A lysine sits in a short loop between helices on the surface of an anti-sigma factor antagonist from Flavobacteriia, with leucines and isoleucines nearby. This protein is the target, and the binder is a nanobody. Every structure and binding effect described here is calculated, with nothing measured.

Target: MSFKFEITNNASALIFSIGGKINSSEDTEGLLTQLERELKNQKKQFLFEVSNLEYITSTGLNFFIRSLTRIRNAGGELVVCNMHGTVEKLFKISKLNEIFIICPTVEEGLIKINAQQA

Starting nanobody: QVQLQESGGGLVQAGGSLRLSCAASGTIDVIIDMGWYRQAPGKERELVAGIGIDGITKYADSVKGRFTISRDNAKNTVYLQMNSLKPEDTAVYYCAVQDIVFRGYPGLKDYWGQGTQVTVSS

Folding the sequences together gives this model.
Amino acid sequence: MSFKFEITNNASALIFSIGGKINSSEDTEGLLTQLERELKNQKKQFLFEVSNLEYITSTGLNFFIRSLTRIRNAGGELVVCNMHGTVEKLFKISKLNEIFIICPTVEEGLIKINAQQA
Amino acid sequence: QVQLQESGGGLVQAGGSLRLSCAASGTIDVIIDMGWYRQAPGKERELVAGIGIDGITKYADSVKGRFTISRDNAKNTVYLQMNSLKPEDTAVYYCAVQDIVFRGYPGLKDYWGQGTQVTVSS
Repeated sequence: MSFKFEITNNASALIFSIGGKINSSEDTEGLLTQLERELKNQKKQFLFEVSNLEYITSTGLNFFIRSLTRIRNAGGELVVCNMHGTVEKLFKISKLNEIFIICPTVEEGLIKINAQQA
Repeated sequence: QVQLQESGGGLVQAGGSLRLSCAASGTIDVIIDMGWYRQAPGKERELVAGIGIDGITKYADSVKGRFTISRDNAKNTVYLQMNSLKPEDTAVYYCAVQDIVFRGYPGLKDYWGQGTQVTVSS
């Protein structure tokens, strides 16, 4: 399944629901462009919901790191929710699970992102 | 700061083999991608081989079947085994790595070695 994303505006955060596969940087270009727009609009709290994200390469890790870096440089925070399968394994191998806030559900992610504002 | 130590270059006759090594040291968190590039006189620098932390490799068409890239994550070291060398492989070979910086603002930083000369005589 090719890369897809949808955006839901929640009172606590902007939720990017991400699915499919990330094989190259071109797959994620549209999302990164939209992320930059939201940062310019002073959005600072982001949640990546990745239950439908089936596969990424090490190049796909760049997408996550670029997103985290841009959001944190703007003073915001990113939480990743519903990570599983080979994506979760790749995060552990790369130790990205140590720098990302990863929650098992969107509900827990929203609680966590609100706590970061405190 | 990450520092790269390249070794293994030199002069070799056509058909011979060389093994390049590049060890990363210094303030290292996690190296995601490692690779070898080369630049011959009068040409642009080109990717020779790359290897990700997931073990996925890629090669320039001109070296497929002759060169093998590998990495040792425990030693933060990347290797390039170069077999069946040809005079057109003559170039300065550069090691490159991409590191995740965990301290402060998380991000990716690219580091390059100084280069090692490989000369293949006919």

Numbering runs sequentially along each chain, without an antibody scheme. Mutations are always in the nanobody, and each design is compared with its parent, the best design so far.

## Design 1: CDR2

Gly52→His + Ile53→Asn adds polar groups to a starting nanobody that has no reliable docking position, and hence no assignable contacts. The result is a poorer predicted binder. Its placement is also uncertain, leaving the cause unknown.

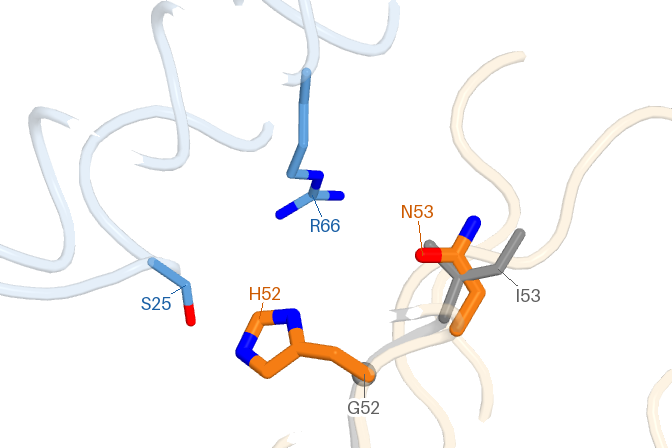
Gly52→His + Ile53→Asn near target Ser25 and Arg66, with the old binder laid onto the new pose; old side chains are gray, new ones orange and target residues blue. Throughout, dashed lines are the polar contacts of just the one model drawn; the text goes by what most predictions agree on, which may be fewer bonds.

## Design 2: CDR3

Phe102→Tyr + Leu108→Glu also begins without known contacts. The pair is expected to enhance affinity and becomes the parent. A defined pose appears, with Glu108 against target Arg66 and Tyr102 making no persistent contact. Opposite charges may help, although neither mutation is tested alone.

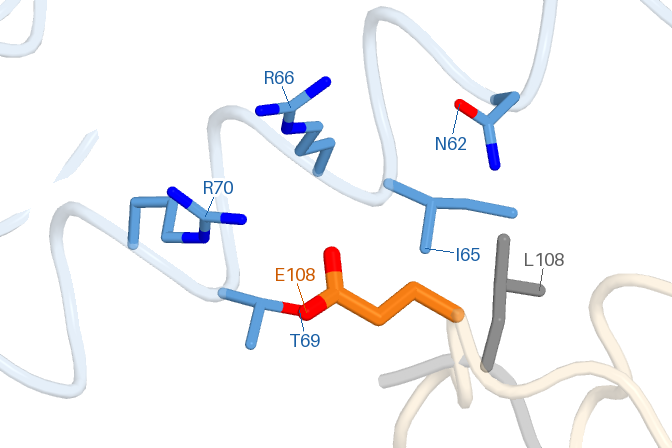
Leu108→Glu beside target Asn62, Ile65 and Arg66.

## Design 3: CDR3

Tyr105→Glu + Glu108→Met replaces a ring that grazes target Ile99 and the acid resting on target Arg66. This is predicted to weaken binding. The pose becomes uncertain, perhaps because the charge pairing is gone.

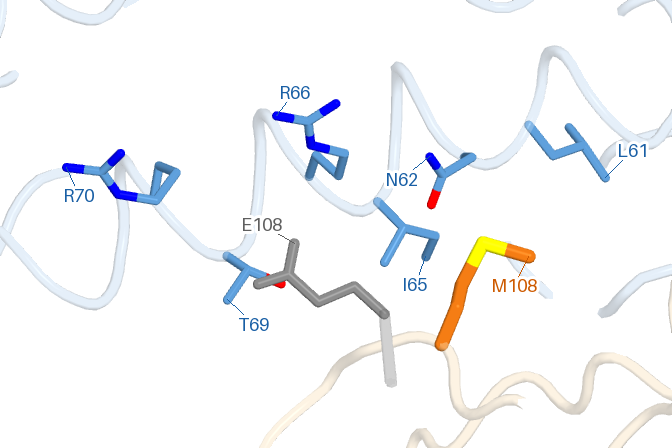
Glu108→Met near target Ile65 and Arg66.

## Design 4: All three loops

Ile32→Leu + Asp54→Leu + Glu108→Met alters several contacts. Ile32 lies against target Ser58 and Leu61, Asp54 hydrogen-bonds to that serine's backbone, and Glu108 meets target Arg66. The combination is expected to reduce affinity. No dependable pose remains, possibly because both acidic anchors go as Ile32 changes shape.

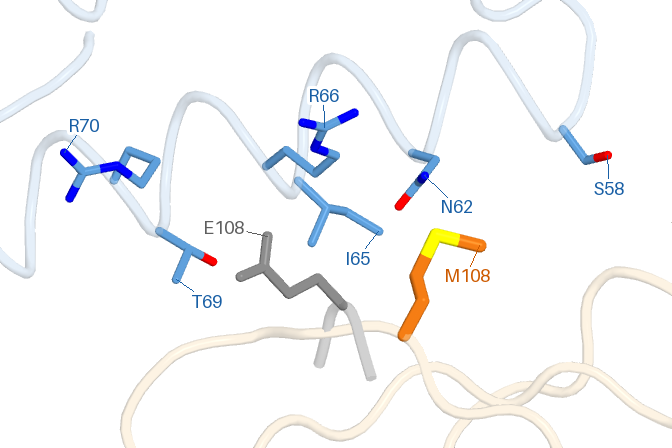
Glu108→Met near target Ser58, Asn62 and Arg66.

## Design 5: CDR2 and CDR3

Ile56→Asp + Glu108→Met changes a residue brushing target Tyr55 and Thr57, along with the partner of target Arg66. The model predicts weaker binding. Docking is again unresolved, and the new acid seemingly does not make up for the one removed.

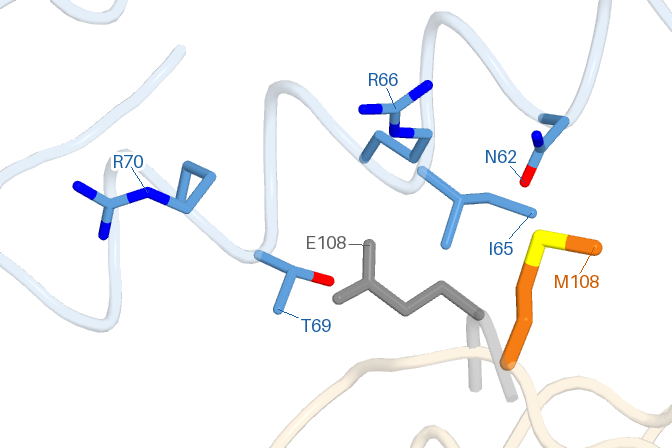
Glu108→Met near target Asn62, Arg66 and Arg70.

## Design 6: CDR2 and CDR3

Asp54→Leu + Tyr102→Leu + Glu108→Met replaces the acids at target Ser58 and Arg66 and a tyrosine with no regular partner. This is a better predicted binder and the new parent.

The pose shifts. Leu54 now lies against target Leu90 and Ile93, Leu102 against target Lys95, and Met108 across target Ser58, Leu61, Asn62 and Ile65. Binder Asp99 leaves target Asn62 and Ile65, while binder Ile100 reaches target Leu96. Binder Gln98 and Tyr105 gain hydrogen bonds to target Ser58 and Thr69, respectively.

Burying nonpolar surface probably drives the gain. Met108 also appears in the preceding poorer designs, so its value seems to depend on its companions.

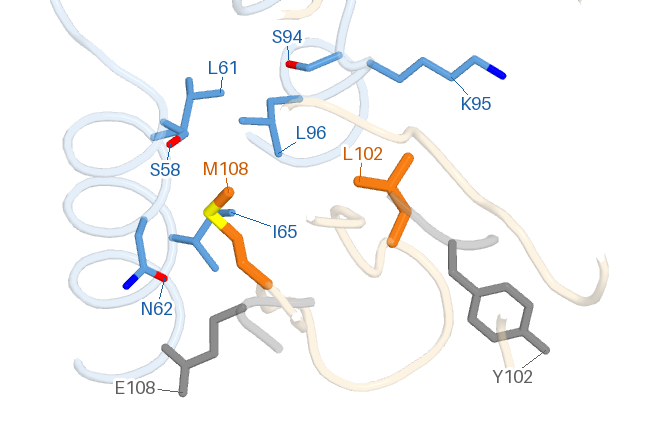
Glu108→Met and Tyr102→Leu near target Leu61, Ile65 and Lys95, with the old binder laid onto the new pose.

## Design 7: CDR3

Leu102→Tyr + Pro106→Phe puts aromatic rings where leucine meets target Lys95 and proline meets target Thr69 and Ile99. The change is predicted to be damaging.

Tyr102 hydrogen-bonds to the backbone of target Ser94, Phe106 contacts target Ile65 and Leu96, and both touch target Ile99. However, binder Val30 loses target Lys95 and binder Tyr105 loses target Thr69. The rings may gain their contacts by displacing others.

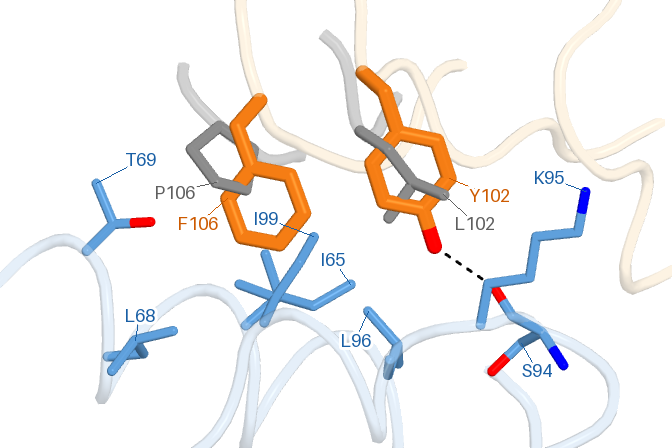
Pro106→Phe and Leu102→Tyr among target Ile65, Ser94, Leu96 and Ile99.

## Design 8: CDR1 and CDR3

Val30→Leu + Pro106→Gln + Gly107→Leu enlarges residues that touch target Ser94 and Lys95, target Thr69 and Ile99, and marginally target Ile65, respectively. Expected affinity falls sharply. No convincing pose survives, perhaps because exchanging both proline and glycine reshapes CDR3.

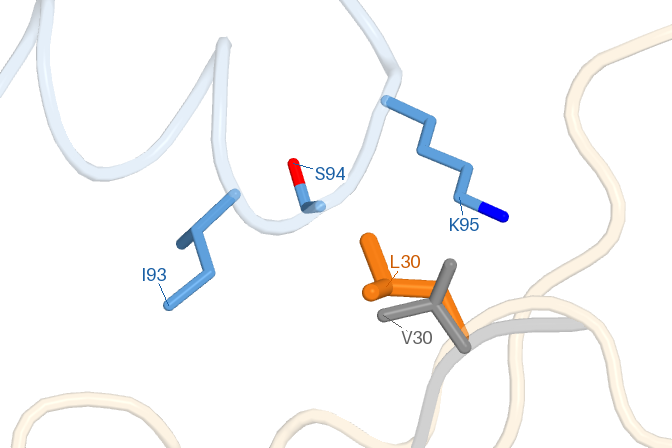
Val30→Leu near target Ser94 and Lys95, with the variant laid onto the parent's pose.

## Design 9: CDR1 and CDR3

Ile32→Asn + Pro106→Ile alters the residue on target Leu61 and Ser94 and the one on target Thr69 and Ile99. This is a much poorer predicted binder, with no clear docking position. An amide may suit target Leu61 badly, though the lost proline could also matter.

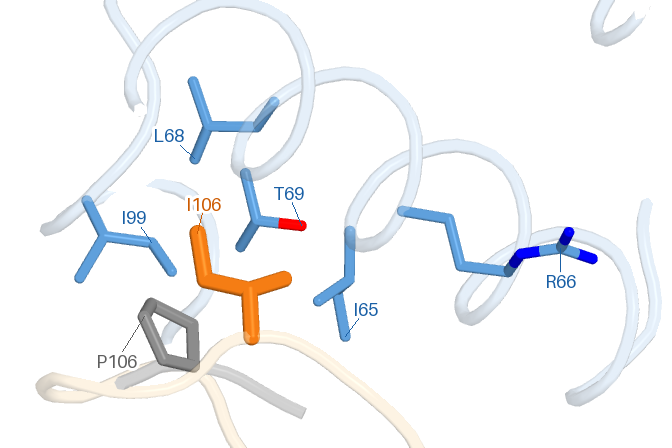
Pro106→Ile near target Thr69 and Ile99, with the variant laid onto the parent's pose.

## Design 10: CDR2

Ile53→Pro + Leu54→Ile + Ile56→Met reworks a loop in which Ile53 and Leu54 cover target Ile93, Leu54 also meets target Leu90, and Ile56 skims target Tyr55. The mutations are predicted to weaken binding, and the pose is unresolved. The replacements are all nonpolar, which suggests that shape matters too.

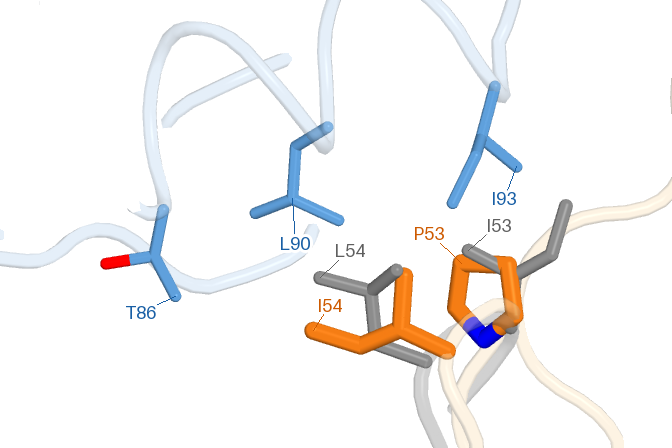
Leu54→Ile and Ile53→Pro beside target Leu90 and Ile93.

## Design 11: All three loops

Val30→Trp + Ile53→Val + Met108→Ile changes the contacts with the target's Ser94 and Lys95, its Ile93, and its helix from Ser58 to Ile65. A large loss of affinity is expected. The nanobody cannot be placed reliably; tryptophan may crowd the loop, or the shorter side chains may leave gaps.

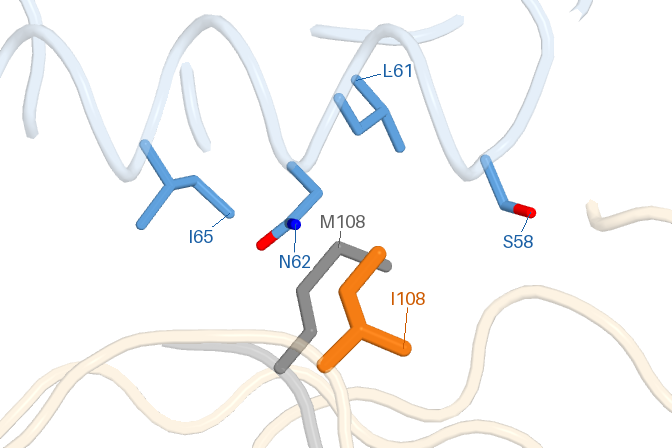
Met108→Ile beside target Ser58, Leu61, Asn62 and Ile65.

## Design 12: All three loops

Ile32→Gly + Leu54→Asn + Pro106→Ala replaces the residues covering the target's Leu61 and Ser94, its Leu90 and Ile93, and its Thr69 and Ile99. This is predicted to be severely damaging. The pose becomes indeterminate, plausibly because so much nonpolar surface disappears.

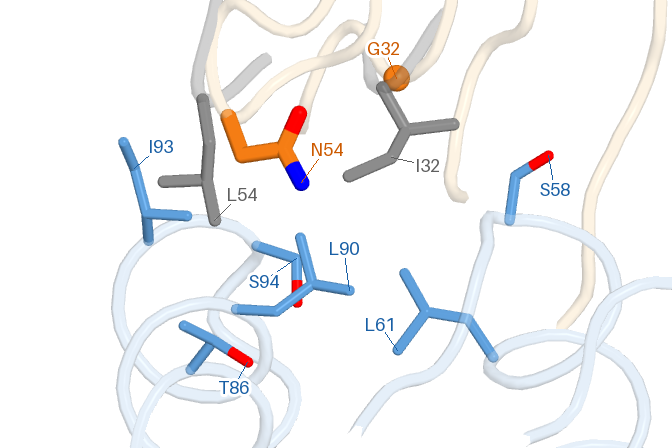
Leu54→Asn and Ile32→Gly near target Leu61, Leu90 and Ile93, with the variant laid onto the parent's pose.

## Design 13: CDR2 and CDR3

In Ile56→Trp + Tyr105→Thr + Pro106→Met, the isoleucine skims target Tyr55, the tyrosine hydrogen-bonds to target Thr69 and Asn73, and the proline meets target Thr69 and Ile99. The set is predicted to be tolerated, with little change, and the parent stays.

Trp56 reaches target Thr57, Met106 keeps target Ile99, and Thr105 has no lasting contact. Binder Asp33 and Gln98 engage target Ser58 more, while binder Val30 loses target Lys95 and binder Met108 loses target Leu61 and Ile65. Gains and losses apparently cancel.

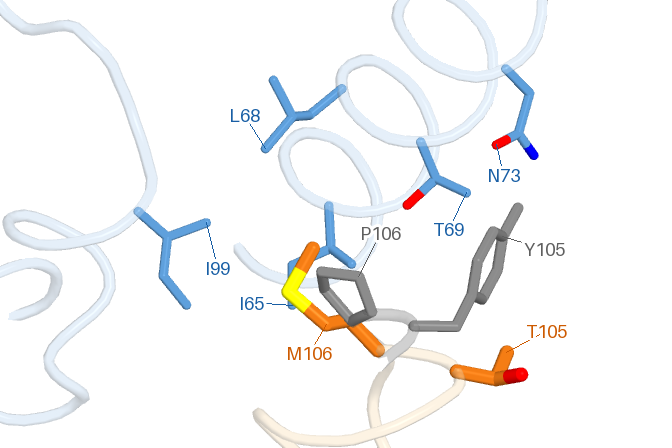
Pro106→Met and Tyr105→Thr near target Thr69, Asn73 and Ile99.

## Design 14: CDR1 and CDR2

Asp33→Asn + Ile53→Leu makes conservative swaps at a hydrogen bond to target Ser58 and a contact with target Ile93. The pair is expected to reduce affinity greatly, and no trustworthy pose remains. An amide accepts hydrogen bonds less strongly than a carboxylate, and leucine branches differently from isoleucine; either could be responsible.

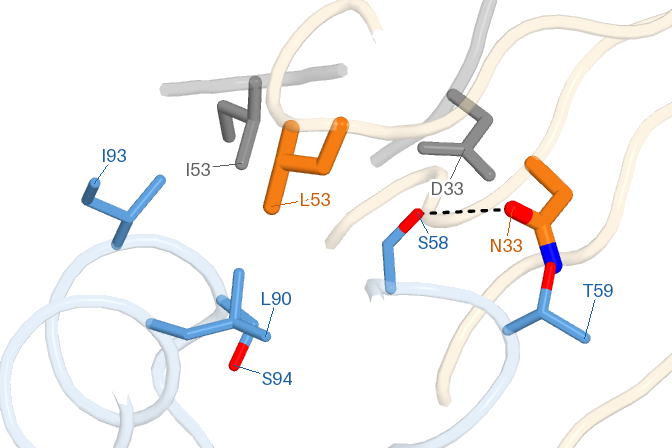
Ile53→Leu and Asp33→Asn near target Ser58 and Ile93.

## Design 15: CDR3

Tyr105→Asp + Gly107→Tyr replaces the ring bonded to target Thr69 and Asn73 and a glycine grazing target Ile65. The pair is predicted to strengthen binding and is carried forward.

Asp105 touches target Thr69 without the hydrogen bonds, and Tyr107 still only grazes target Ile65. Binder Pro106 gains that isoleucine, while binder Met108 loses target Ser58. These small shifts do not clearly explain the gain.

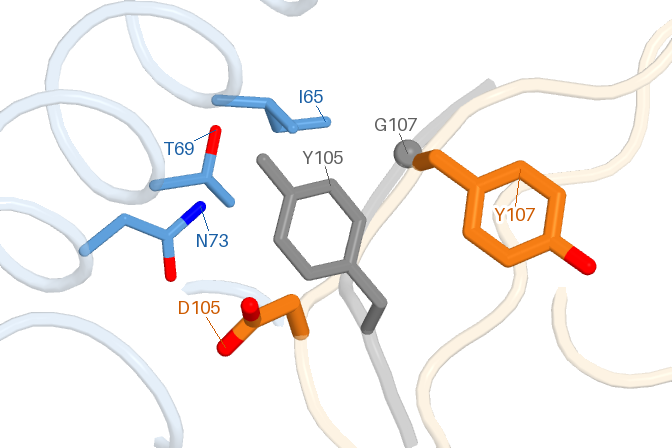
Tyr105→Asp and Gly107→Tyr beside target Ile65, Thr69 and Asn73.

## Design 16: CDR1 and CDR3

Ile32→Asn + Asp105→His + Met108→Leu changes the contacts with the target's Ser58, Leu61 and Ser94, its Thr69, and its Leu61, Asn62 and Ile65. Predicted binding is far weaker, with docking uncertain. Both residues covering target Leu61 change together, which may undo the packing there.

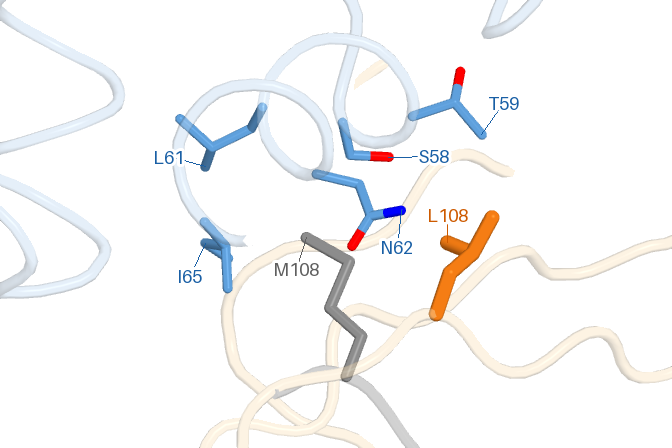
Met108→Leu beside target Leu61, Asn62 and Ile65.

## Design 17: CDR1 and CDR3

Val30→Ala + Tyr107→Ile trims the residue on target Ser94 and Lys95 and swaps the one brushing target Ile65. The result is a poorer predicted binder. Ile107 remains marginal and binder Ile100 gains target Ile65, but Ala30 reaches only target Ser94. Losing contact with the lysine is a plausible cost.

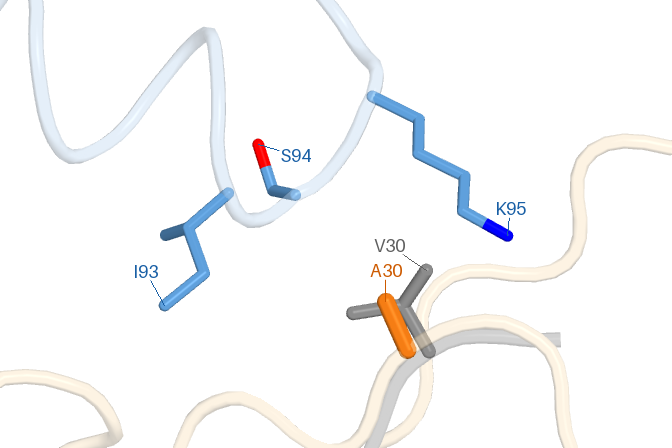
Val30→Ala beside target Ser94 and Lys95.

## Design 18: CDR2 and CDR3

Gly52→Ser + Gly55→Arg + Asp99→Glu changes binder residues with no persistent target contact. The combination is predicted to be advantageous and is kept. The new side chains make no steady contact either, so the interface offers no explanation; replacing glycines might stiffen CDR2.

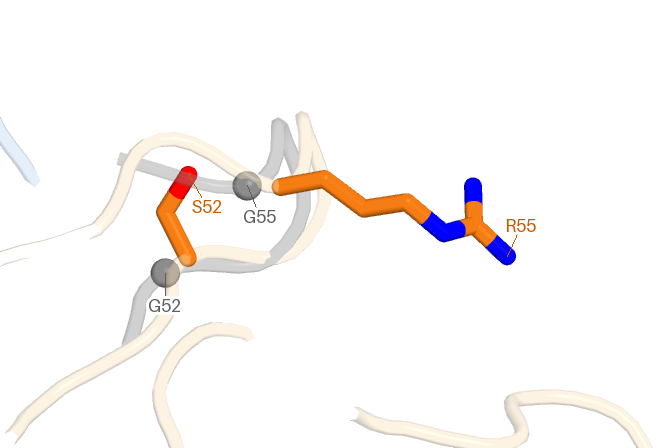
Gly52→Ser and Gly55→Arg, with no target residue close enough to be drawn.

## What the target asks of a binder

Design 18 is the best overall, combining the mutations retained from designs 6, 15 and 18. It is a far better predicted binder than the start, although its modelled interface is only moderately certain.

Final nanobody: QVQLQESGGGLVQAGGSLRLSCAASGTIDVIIDMGWYRQAPGKERELVAGISILRITKYADSVKGRFTISRDNAKNTVYLQMNSLKPEDTAVYYCAVQEIVLRGDPYMKDYWGQGTQVTVSS

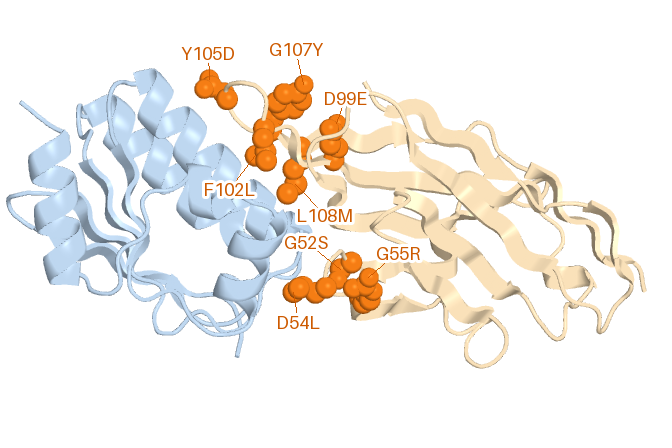
The final complex, with the target pale blue, the binder pale orange and side chains that differ from the start as orange spheres.

The predictions favor aliphatic side chains fitted to the target's helices. Binder Ile32 and Met108 cover target Leu61, Met108 and Pro106 meet target Ile65, and binder Ile53 and Leu54 cover the patch formed by target Leu90 and Ile93. Binder Ile100 meets target Leu96, while binder Val30 and Leu102 rest against target Lys95, whose long carbon chain can accept nonpolar neighbors. Binder Asp33 and Gln98 supply hydrogen bonds to target Ser58.

The predictions disfavor combinations that make binder positions 32 or 54 polar, resize Val30, or put aromatic rings at both 102 and 106. Even swaps of Ile32, Ile53 or Met108 for similar side chains occur only in poorer predicted binders, whereas the hydrogen bonds from position 105 appear dispensable. Because every design changes several residues, these preferences are inferences about combinations.